# Side-chain replacements in a minibinder against a RICIN domain-containing protein

The target is a RICIN domain-containing protein from Phenylobacterium sp. The site addressed by the 73-residue minibinder is a surface of strands and adjoining loops.

Target sequence: MPPDQRVRFISYLNPNLALGRDGAKTVIRNLNESGLVWIRRDRGPGAFSLLHETDNYGLFWSGKGDPLGLCPFNPDDREQYCTADLLGAGRWPWFALNNHDHSHVADVDHSGTTSGTNVIAWTWYSSAQPEDNQVWRMENV

Starting binder sequence: LKLNFEGSREEALANLDKALKKYEGLSLSDFSEKQVDALYRKAGMDYMDAEQNGEEFTAEDFRKIVKAVLEYV

Predicted structure:
């Protein structure tokens, strides 16, 4: 099995913000705040789980419009699987962070730029490209 | 081993097809649609990781990805 990788997810909308948590839900946080590191664990070709650095809780995909959640890690729960939609075409290495079946993406709610803004499960508005608040870059730490 | 993910998906797949032929004796036609998608995503992520770490993406790295993808059903 490939080794775990420690990563941050930088927001395209505002690169001074990254994916973090507020208790049992995901939010954006400033880069100078704690709790921005996730352990990326391989879950088969092209899929991975994200465990939060503080307690190894797994990121899970809630319902559309709900903040992504954190709960005890379960390697067999597909709702704890992520994939990346590679955007290519002048956006490499930026991507959309998707759930296992690509029905949802991680979305900065209302394009907020304030630490504590929810990151929710949402859909693309078209099949062609995600909006800027749905785009991330991974940074190895 | 050099891959190209900066262009379109079609360009990336053409580059992967060349690598498959050169290093594995395979082509994209040996893969299902689901496997092609998994190959694209996994190779892309691993290539991205190598670039960020200043590491070379090797033929052995590619071979391991191909093996995992062929076992993916």
């Amino acid at each position: 099995m490939p080794p775990d990788q420690r990563v941050r997810f930088i927001s395209y909308l505002n690169p001074n913000l990254a994916l973090g948590r507020d208790g049992a839900k995901t939010v954006i946080r400033n880069l100078n705040e704690s709790g921005l590191v996730w352990i990326r664990r391989d879950r088969g070709p092209g899929a991975f789980s994200l465990l939060h650095e503080t307690d190894n809780y797994g990121l899970f995909w809630s319902g559309k419009g709900d903040p992504l959640g954190l709960c005890p890690f379960n390697p067999d729960d597909r709702e704890q699987y992520c994939t990346a939609d590679l955007l290519g075409a002048g956006r490499w290495p930026w991507f959309a962070l998707n759930n296992h079946d690509h029905s949802h993406v991680a979305d900065v709610d209302h394009s907020g730029t304030t630490s504590g803004t929810n990151v929710i499960a949402w859909t693309w508005y078209s099949s062609a490209q995600p909006e800027d608040n749905q785009v991330w870059r991974m940074e190895n730490v | 081993l050099k891959l190209n993910f900066e262009g379109s998906r079609e360009e990336a797949l053409a580059n992967l097809d060349k690598a498959l032929k050169k290093y594995e004796g395979l082509s994209l036609s040996d893969f299902s649609e689901k496997q092609v998608d998994a190959l694209y995503r996994k190779a892309g992520m691993d290539y991205m990781d190598a670039e960020q770490n200043g590491e070379e993406f090797t033929a052995e790295d590619f071979r391991k990805i191909v093996k995992a993808v062929l076992e993916y059903v």

All structures and binding outcomes described here come from computation rather than experiment. Each variant is compared with the template, the best design up to that point, and every replacement is in the binder.

## Valine in place of Met48

Following this replacement in helix 2, the binder is predicted to bind less tightly. Both side chains pack on target Trp92 and Pro93, but the shorter, branched valine may fill the space less well.

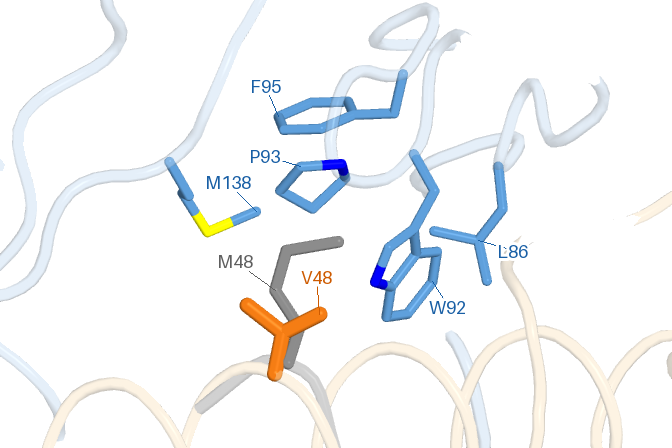
Valine in place of Met48 near target Trp92 and Pro93, with the old side chain gray, the new one orange and target residues blue. Dashes in these pictures mark polar contacts in a single prediction; the discussion ignores those that don't recur across predictions.

## Aspartate in place of Glu6

Predicted binding after this loop replacement remains comparable. Aspartate keeps glutamate's packing on target Trp92 and makes backbone hydrogen bonds with target Ala89 and Gly90. These bring no clear benefit, and the template is unchanged.

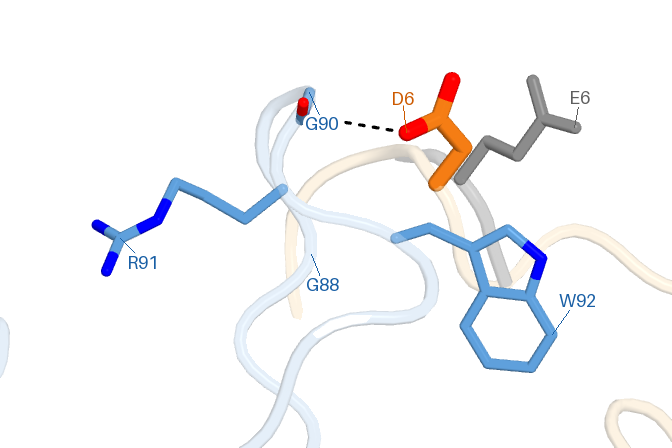
Aspartate in place of Glu6, with target Gly90, Arg91 and Trp92.

## Histidine in place of Gln52

With histidine at this helix 2 position, modelled binding appears diminished. Glutamine hydrogen-bonds to the backbone of target Met138 and Asn140, whereas histidine only rests against Glu139 and Asn140. The ring probably cannot place its polar atoms where the flexible amide does.

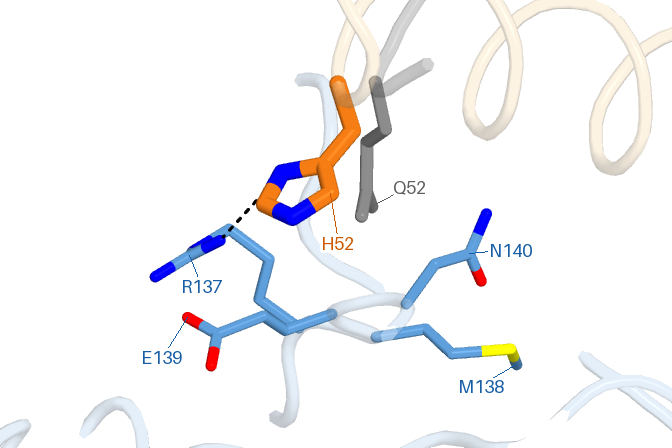
Histidine in place of Gln52, with target Met138, Glu139 and Asn140.

## Histidine in place of Tyr47 and phenylalanine in place of Asn53

With both introduced into helix 2, predicted affinity falls sharply, and no reliable pose emerges. Tyr47 only grazes target Trp92, while Asn53 makes a hydrogen bond to target Asn140 that phenylalanine's side chain cannot. Neither replacement can be singled out as the cause.

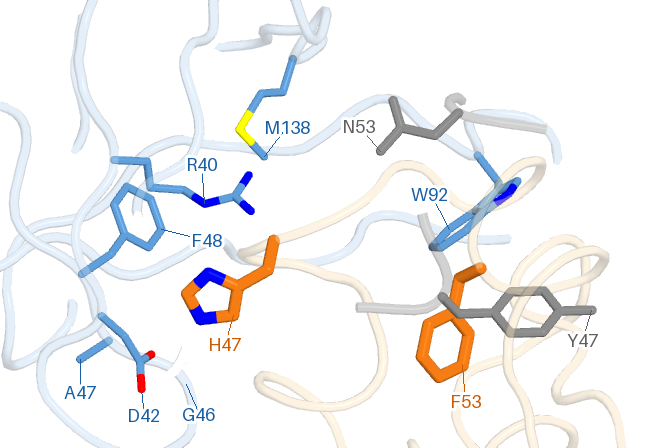
Histidine in place of Tyr47 and phenylalanine in place of Asn53, laid onto the template's pose near target Arg40, Trp92 and Met138.

## Glutamate in place of Asp49

This helix 2 replacement is predicted to impair binding. Asp49 forms a salt bridge with target Arg40, and the variant's placement is uncertain. Since the charge is conserved, the bridge may depend on aspartate's shorter reach.

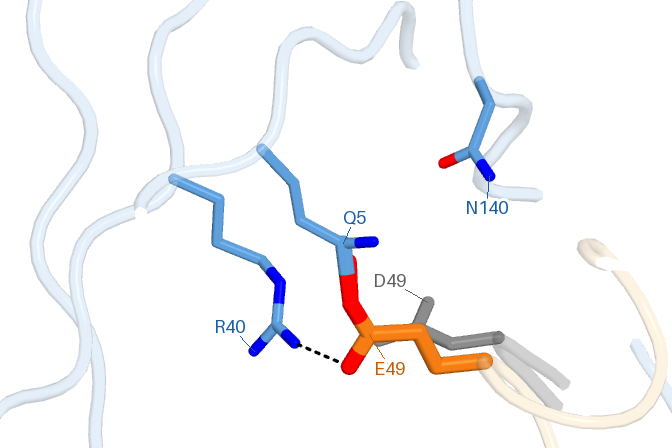
Glutamate in place of Asp49, with target Gln5, Arg40 and Asn140.

## Glutamate in place of Ala38

Following this replacement in helix 2, the binder is expected to bind more tightly. Alanine scarcely reaches target Pro45 and Gly46, whereas glutamate lies against Pro45, and binder Tyr72 gains contact with target Gly44. The longer side chain plausibly covers more of this loop. The variant becomes the template.

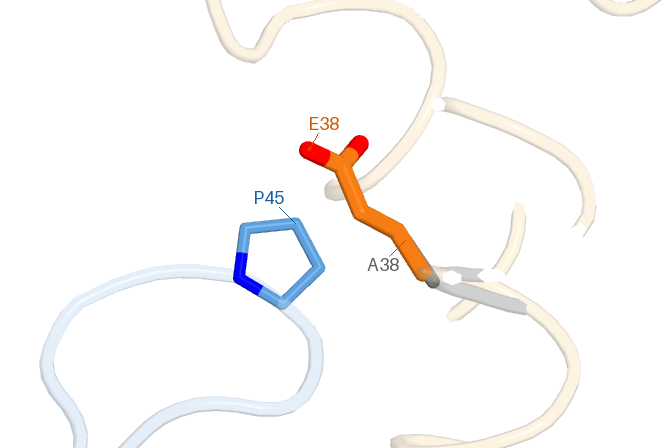
Glutamate in place of Ala38, with target Pro45.

## Aspartate in place of Glu6 and valine in place of Ile65

Computed binding after this pair improves, and both are carried forward. Loop residue 6 retains its contacts with target Ala89 and Trp92 and adds hydrogen bonds to the backbone of Gly90, Arg91 and Trp92. Residue 65, in helix 3, has no lasting target contact in either form. Aspartate alone was neutral on the earlier template, so the gain cannot be assigned to either replacement.

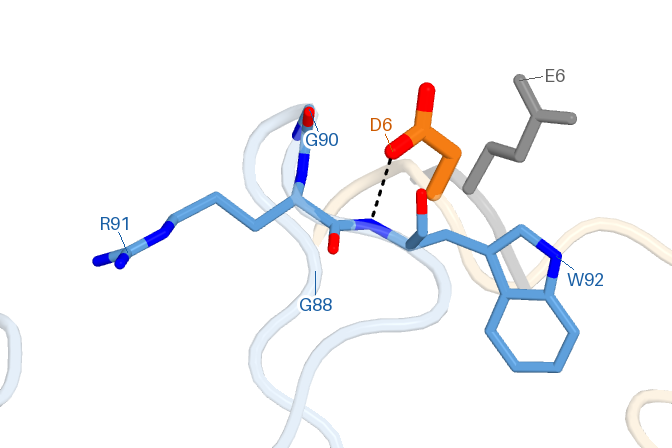
Aspartate in place of Glu6, with target Gly90, Arg91 and Trp92.

## Alanine in place of Glu51 and arginine in place of Tyr72

In the presence of these replacements, predicted binding appears greatly diminished. Glu51 in helix 2 hydrogen-bonds to and packs on target Trp92, which alanine hardly reaches, and binder Met48 also loses that tryptophan. Near the binder's C terminus, arginine gives up tyrosine's packing on target Gly44 and Pro45. Either set of losses could be responsible.

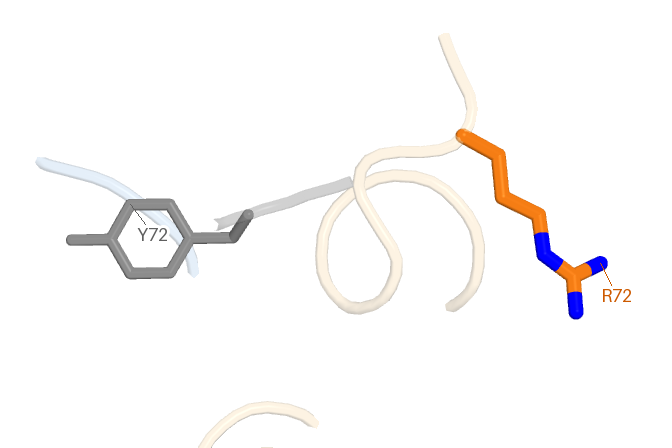
Arginine in place of Tyr72, with the old binder laid onto the new pose and no target residue close enough to draw.

## Histidine in place of Gln52

With histidine introduced into the current template, computed affinity falls steeply. No dependable pose is found, consistent with a loss of glutamine's hydrogen bonds to the backbone of target Met138 and Asn140.

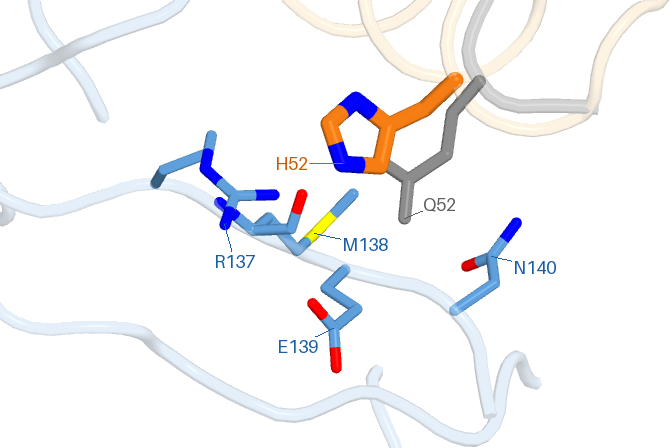
Histidine in place of Gln52, with target Met138, Glu139 and Asn140.

## Glutamine in place of Glu38 and phenylalanine in place of Met48

This helix 2 pair probably impairs binding, according to the prediction. Glutamine packs on target Pro45 as glutamate does. Phenylalanine keeps target Trp92 and Pro93 but trades Phe95 for Met138. A rigid ring may fit less well than methionine, although the lost charge at position 38 could also matter.

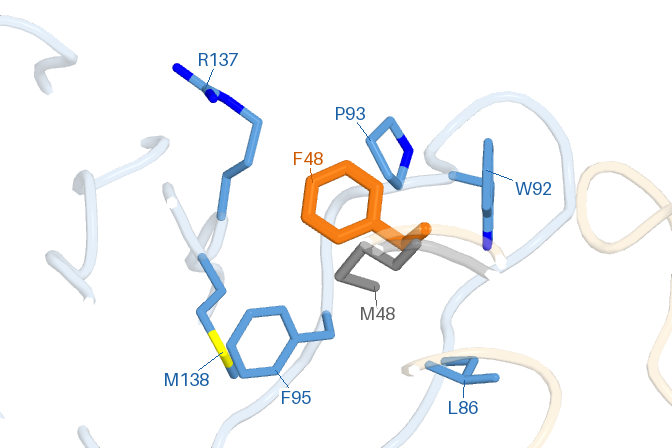
Phenylalanine in place of Met48, with target Trp92, Pro93, Phe95 and Met138.

## Arginine in place of Gln52

Following this replacement, the binder is predicted to bind more tightly. Arginine exchanges glutamine's bonds to the target backbone for hydrogen bonds with Gln5 and Asn140, and lies along Met138, Glu139 and Asn140. Its reach and multiple donors seem to outweigh the nearby positive charge of target Arg40. Elsewhere, binder Glu38 and Lys42 gain hydrogen bonds to target His102 and the Pro45 backbone, respectively, while binder Tyr72 loses its packing. This variant is the new template.

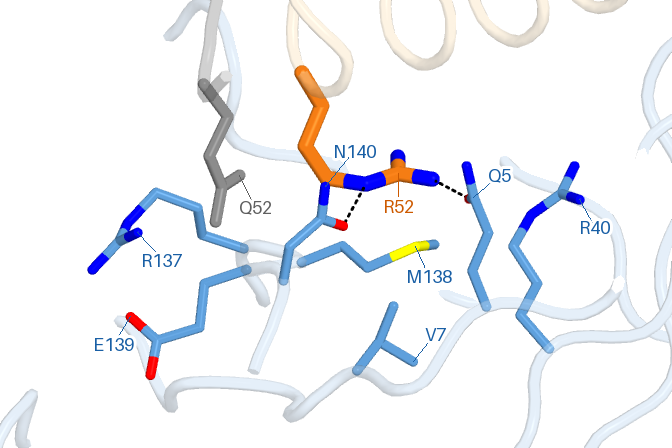
Arginine in place of Gln52, with target Gln5, Arg40, Met138, Glu139 and Asn140.

## Threonine in place of Met48

Modelled binding after this replacement deteriorates markedly, leaving no trustworthy pose. Methionine sits against target Trp92, Pro93 and Phe95, a nonpolar patch for which threonine is probably too short and too polar.

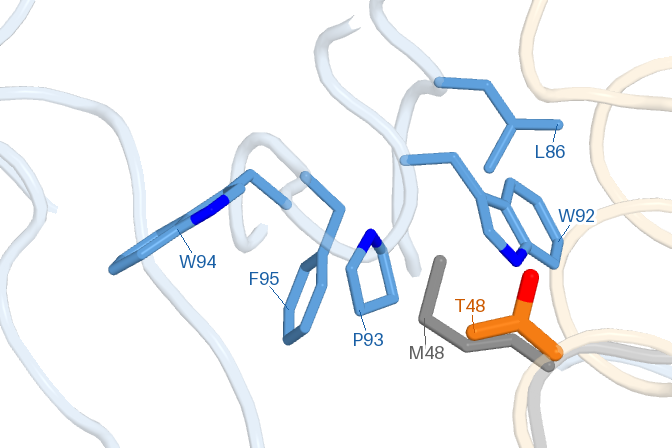
Threonine in place of Met48, laid onto the template's pose near target Trp92, Pro93 and Phe95.

## Lysine in place of Arg52

In the presence of lysine, predicted binding appears much diminished, and the binder cannot be placed with confidence. Positive charge alone seems insufficient. A single amino group may fail to span target Gln5 and Asn140 as arginine does, while still being repelled by target Arg40.

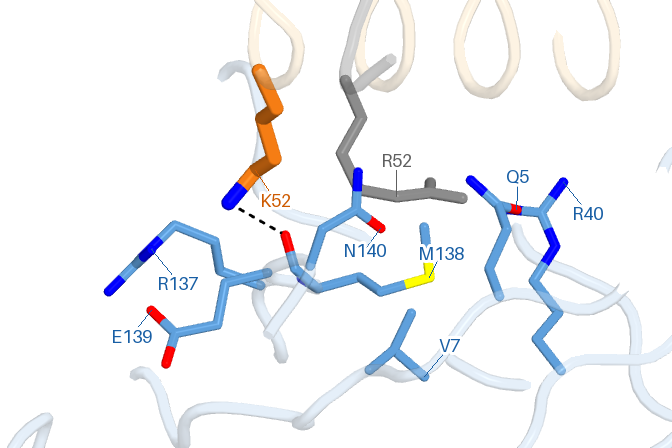
Lysine in place of Arg52, with target Gln5, Arg40 and Asn140.

## Isoleucine in place of Asp6

With isoleucine introduced into the loop, expected affinity falls. Packing on target Trp92 and the backbone pairing with Gly90 persist, but the pairing with Ala89 and the side-chain hydrogen bonds disappear. The exposed backbone of this target loop seems to prefer a polar partner.

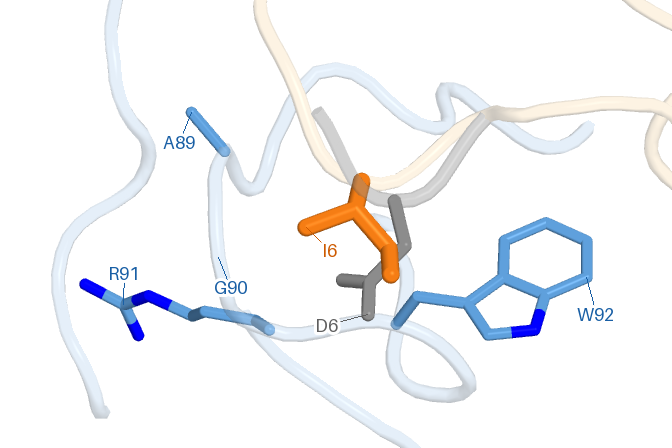
Isoleucine in place of Asp6, with target Ala89, Gly90 and Trp92.

## Lysine in place of Gly7 and valine in place of Arg52

Together these are predicted to impair binding severely. Loop residue Gly7 pairs with the backbone of target Ala89, whereas lysine only brushes Gly88 and Ala89. Valine touches target Asn140 but has none of arginine's hydrogen bonds. Both positions lose polar contacts, and their contributions cannot be separated.

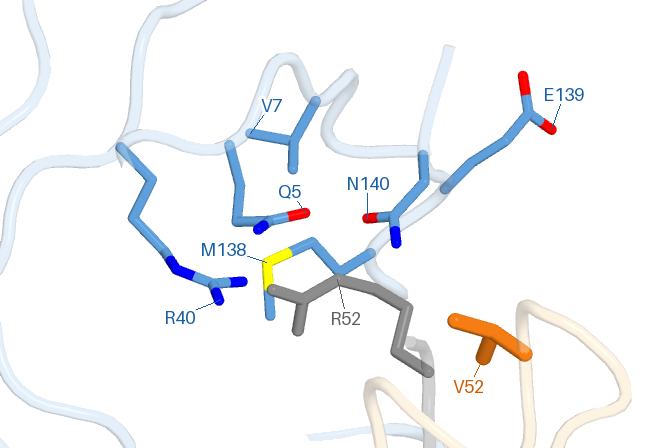
Valine in place of Arg52, with target Gln5, Met138 and Asn140.

## Phenylalanine in place of Gly44

Following this replacement in helix 2, the binder is expected to bind far less tightly. Glycine lies just within reach of target Leu86 and Trp92. With phenylalanine the pose shifts: the ring meets target Tyr57, Leu70, Cys71 and Pro72, and binder Asp6 and Gly7 lose their pairing with target Ala89. The original arrangement probably has no room for a ring.

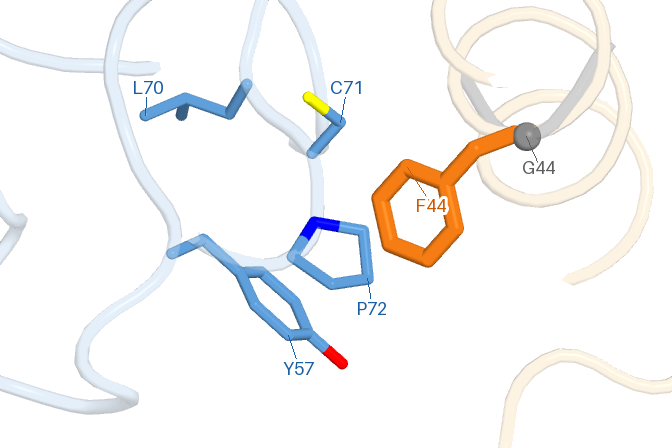
Phenylalanine in place of Gly44, with the old binder laid onto the new pose near target Tyr57, Leu70, Cys71 and Pro72.

## Aspartate in place of Met48

Computed binding after this replacement deteriorates greatly, and no convincing pose is obtained. In the template's arrangement, a short, charged side chain would face target Trp92, Pro93 and Phe95, probably shedding water without recovering methionine's packing.

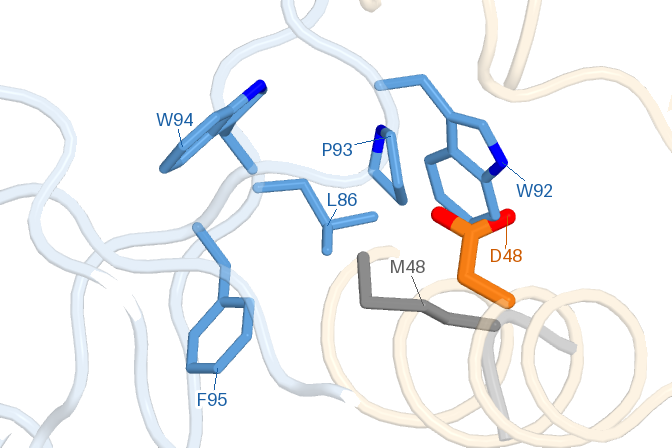
Aspartate in place of Met48, laid onto the template's pose near target Trp92, Pro93 and Phe95.

## Leucine in place of Arg52

In the presence of leucine, modelled binding appears diminished. Leucine only skims target Met138 and Asn140 and cannot make arginine's hydrogen bonds to Gln5 and Asn140. The penalty is smaller than with lysine, perhaps because leucine brings no positive charge toward target Arg40.

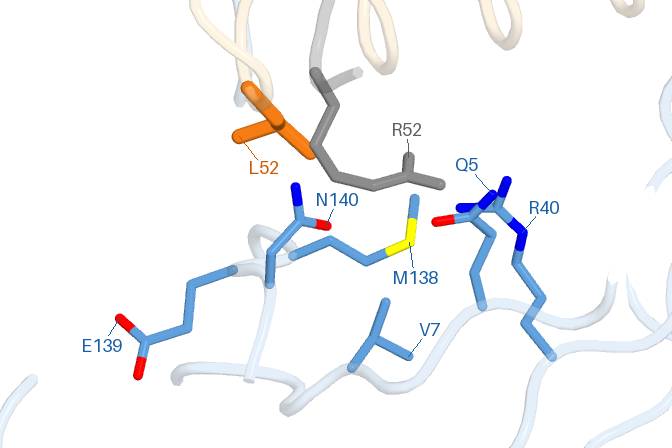
Leucine in place of Arg52, with target Gln5, Arg40, Met138 and Asn140.

## Glutamate in place of Asp46

With glutamate introduced at this helix 2 position, predicted affinity falls sharply. Both residues pack on target Pro45 and hydrogen-bond to the Gly46 backbone. Binder Met45 loses contact with target Ala84, but the contacts do not explain so large a decline.

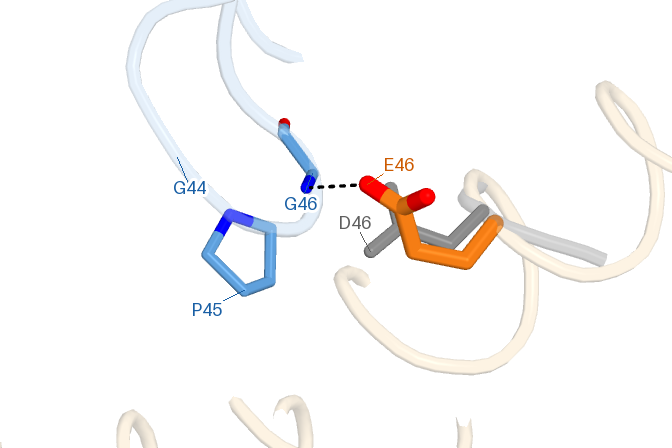
Glutamate in place of Asp46, with target Gly44, Pro45 and Gly46.

## The final design

The best design overall carries Asp6, Glu38, Arg52 and Val65. It is predicted to bind far better than the starting design, with a confidently modelled interface.

Final binder sequence: LKLNFDGSREEALANLDKALKKYEGLSLSDFSEKQVDELYRKAGMDYMDAERNGEEFTAEDFRKVVKAVLEYV

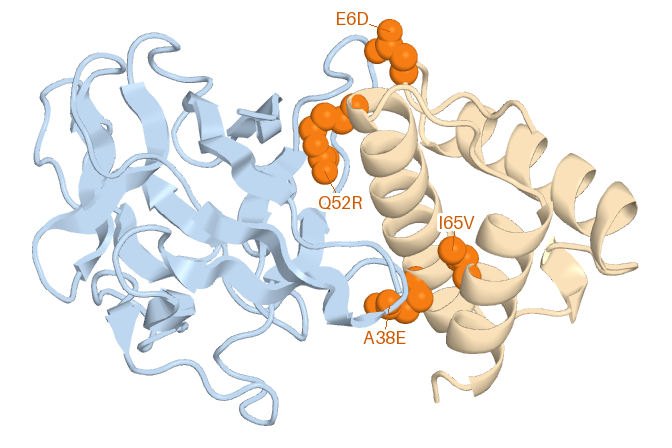
The final complex, with the target pale blue, the binder pale orange and side chains that differ from the start as orange spheres.

## What the predictions favor at this site

Helix 2 of the binder carries most of the interface. The predictions favor a long, flexible, nonpolar methionine at position 48, against target Trp92, Pro93 and Phe95. At position 52 they favor arginine, reaching target Gln5 and Asn140, with glutamine the earlier, weaker option. Aspartate is preferred at positions 46 and 49, facing the target Gly46 backbone and Arg40, and glutamate is preferred to alanine at position 38, near target Pro45 and His102.

In the binder's loop, an acidic residue at position 6 suits the target backbone from Ala89 to Trp92. Gly7, Glu51 and Asn53 also form hydrogen bonds in the model, although each is replaced only as part of a pair.

The predictions argue against a bulky ring at position 44, short or polar side chains at 48, histidine, lysine or leucine at 52, and isoleucine at 6. Conserving charge is no safeguard, since glutamate at 46 or 49 and lysine at 52 all lower predicted binding.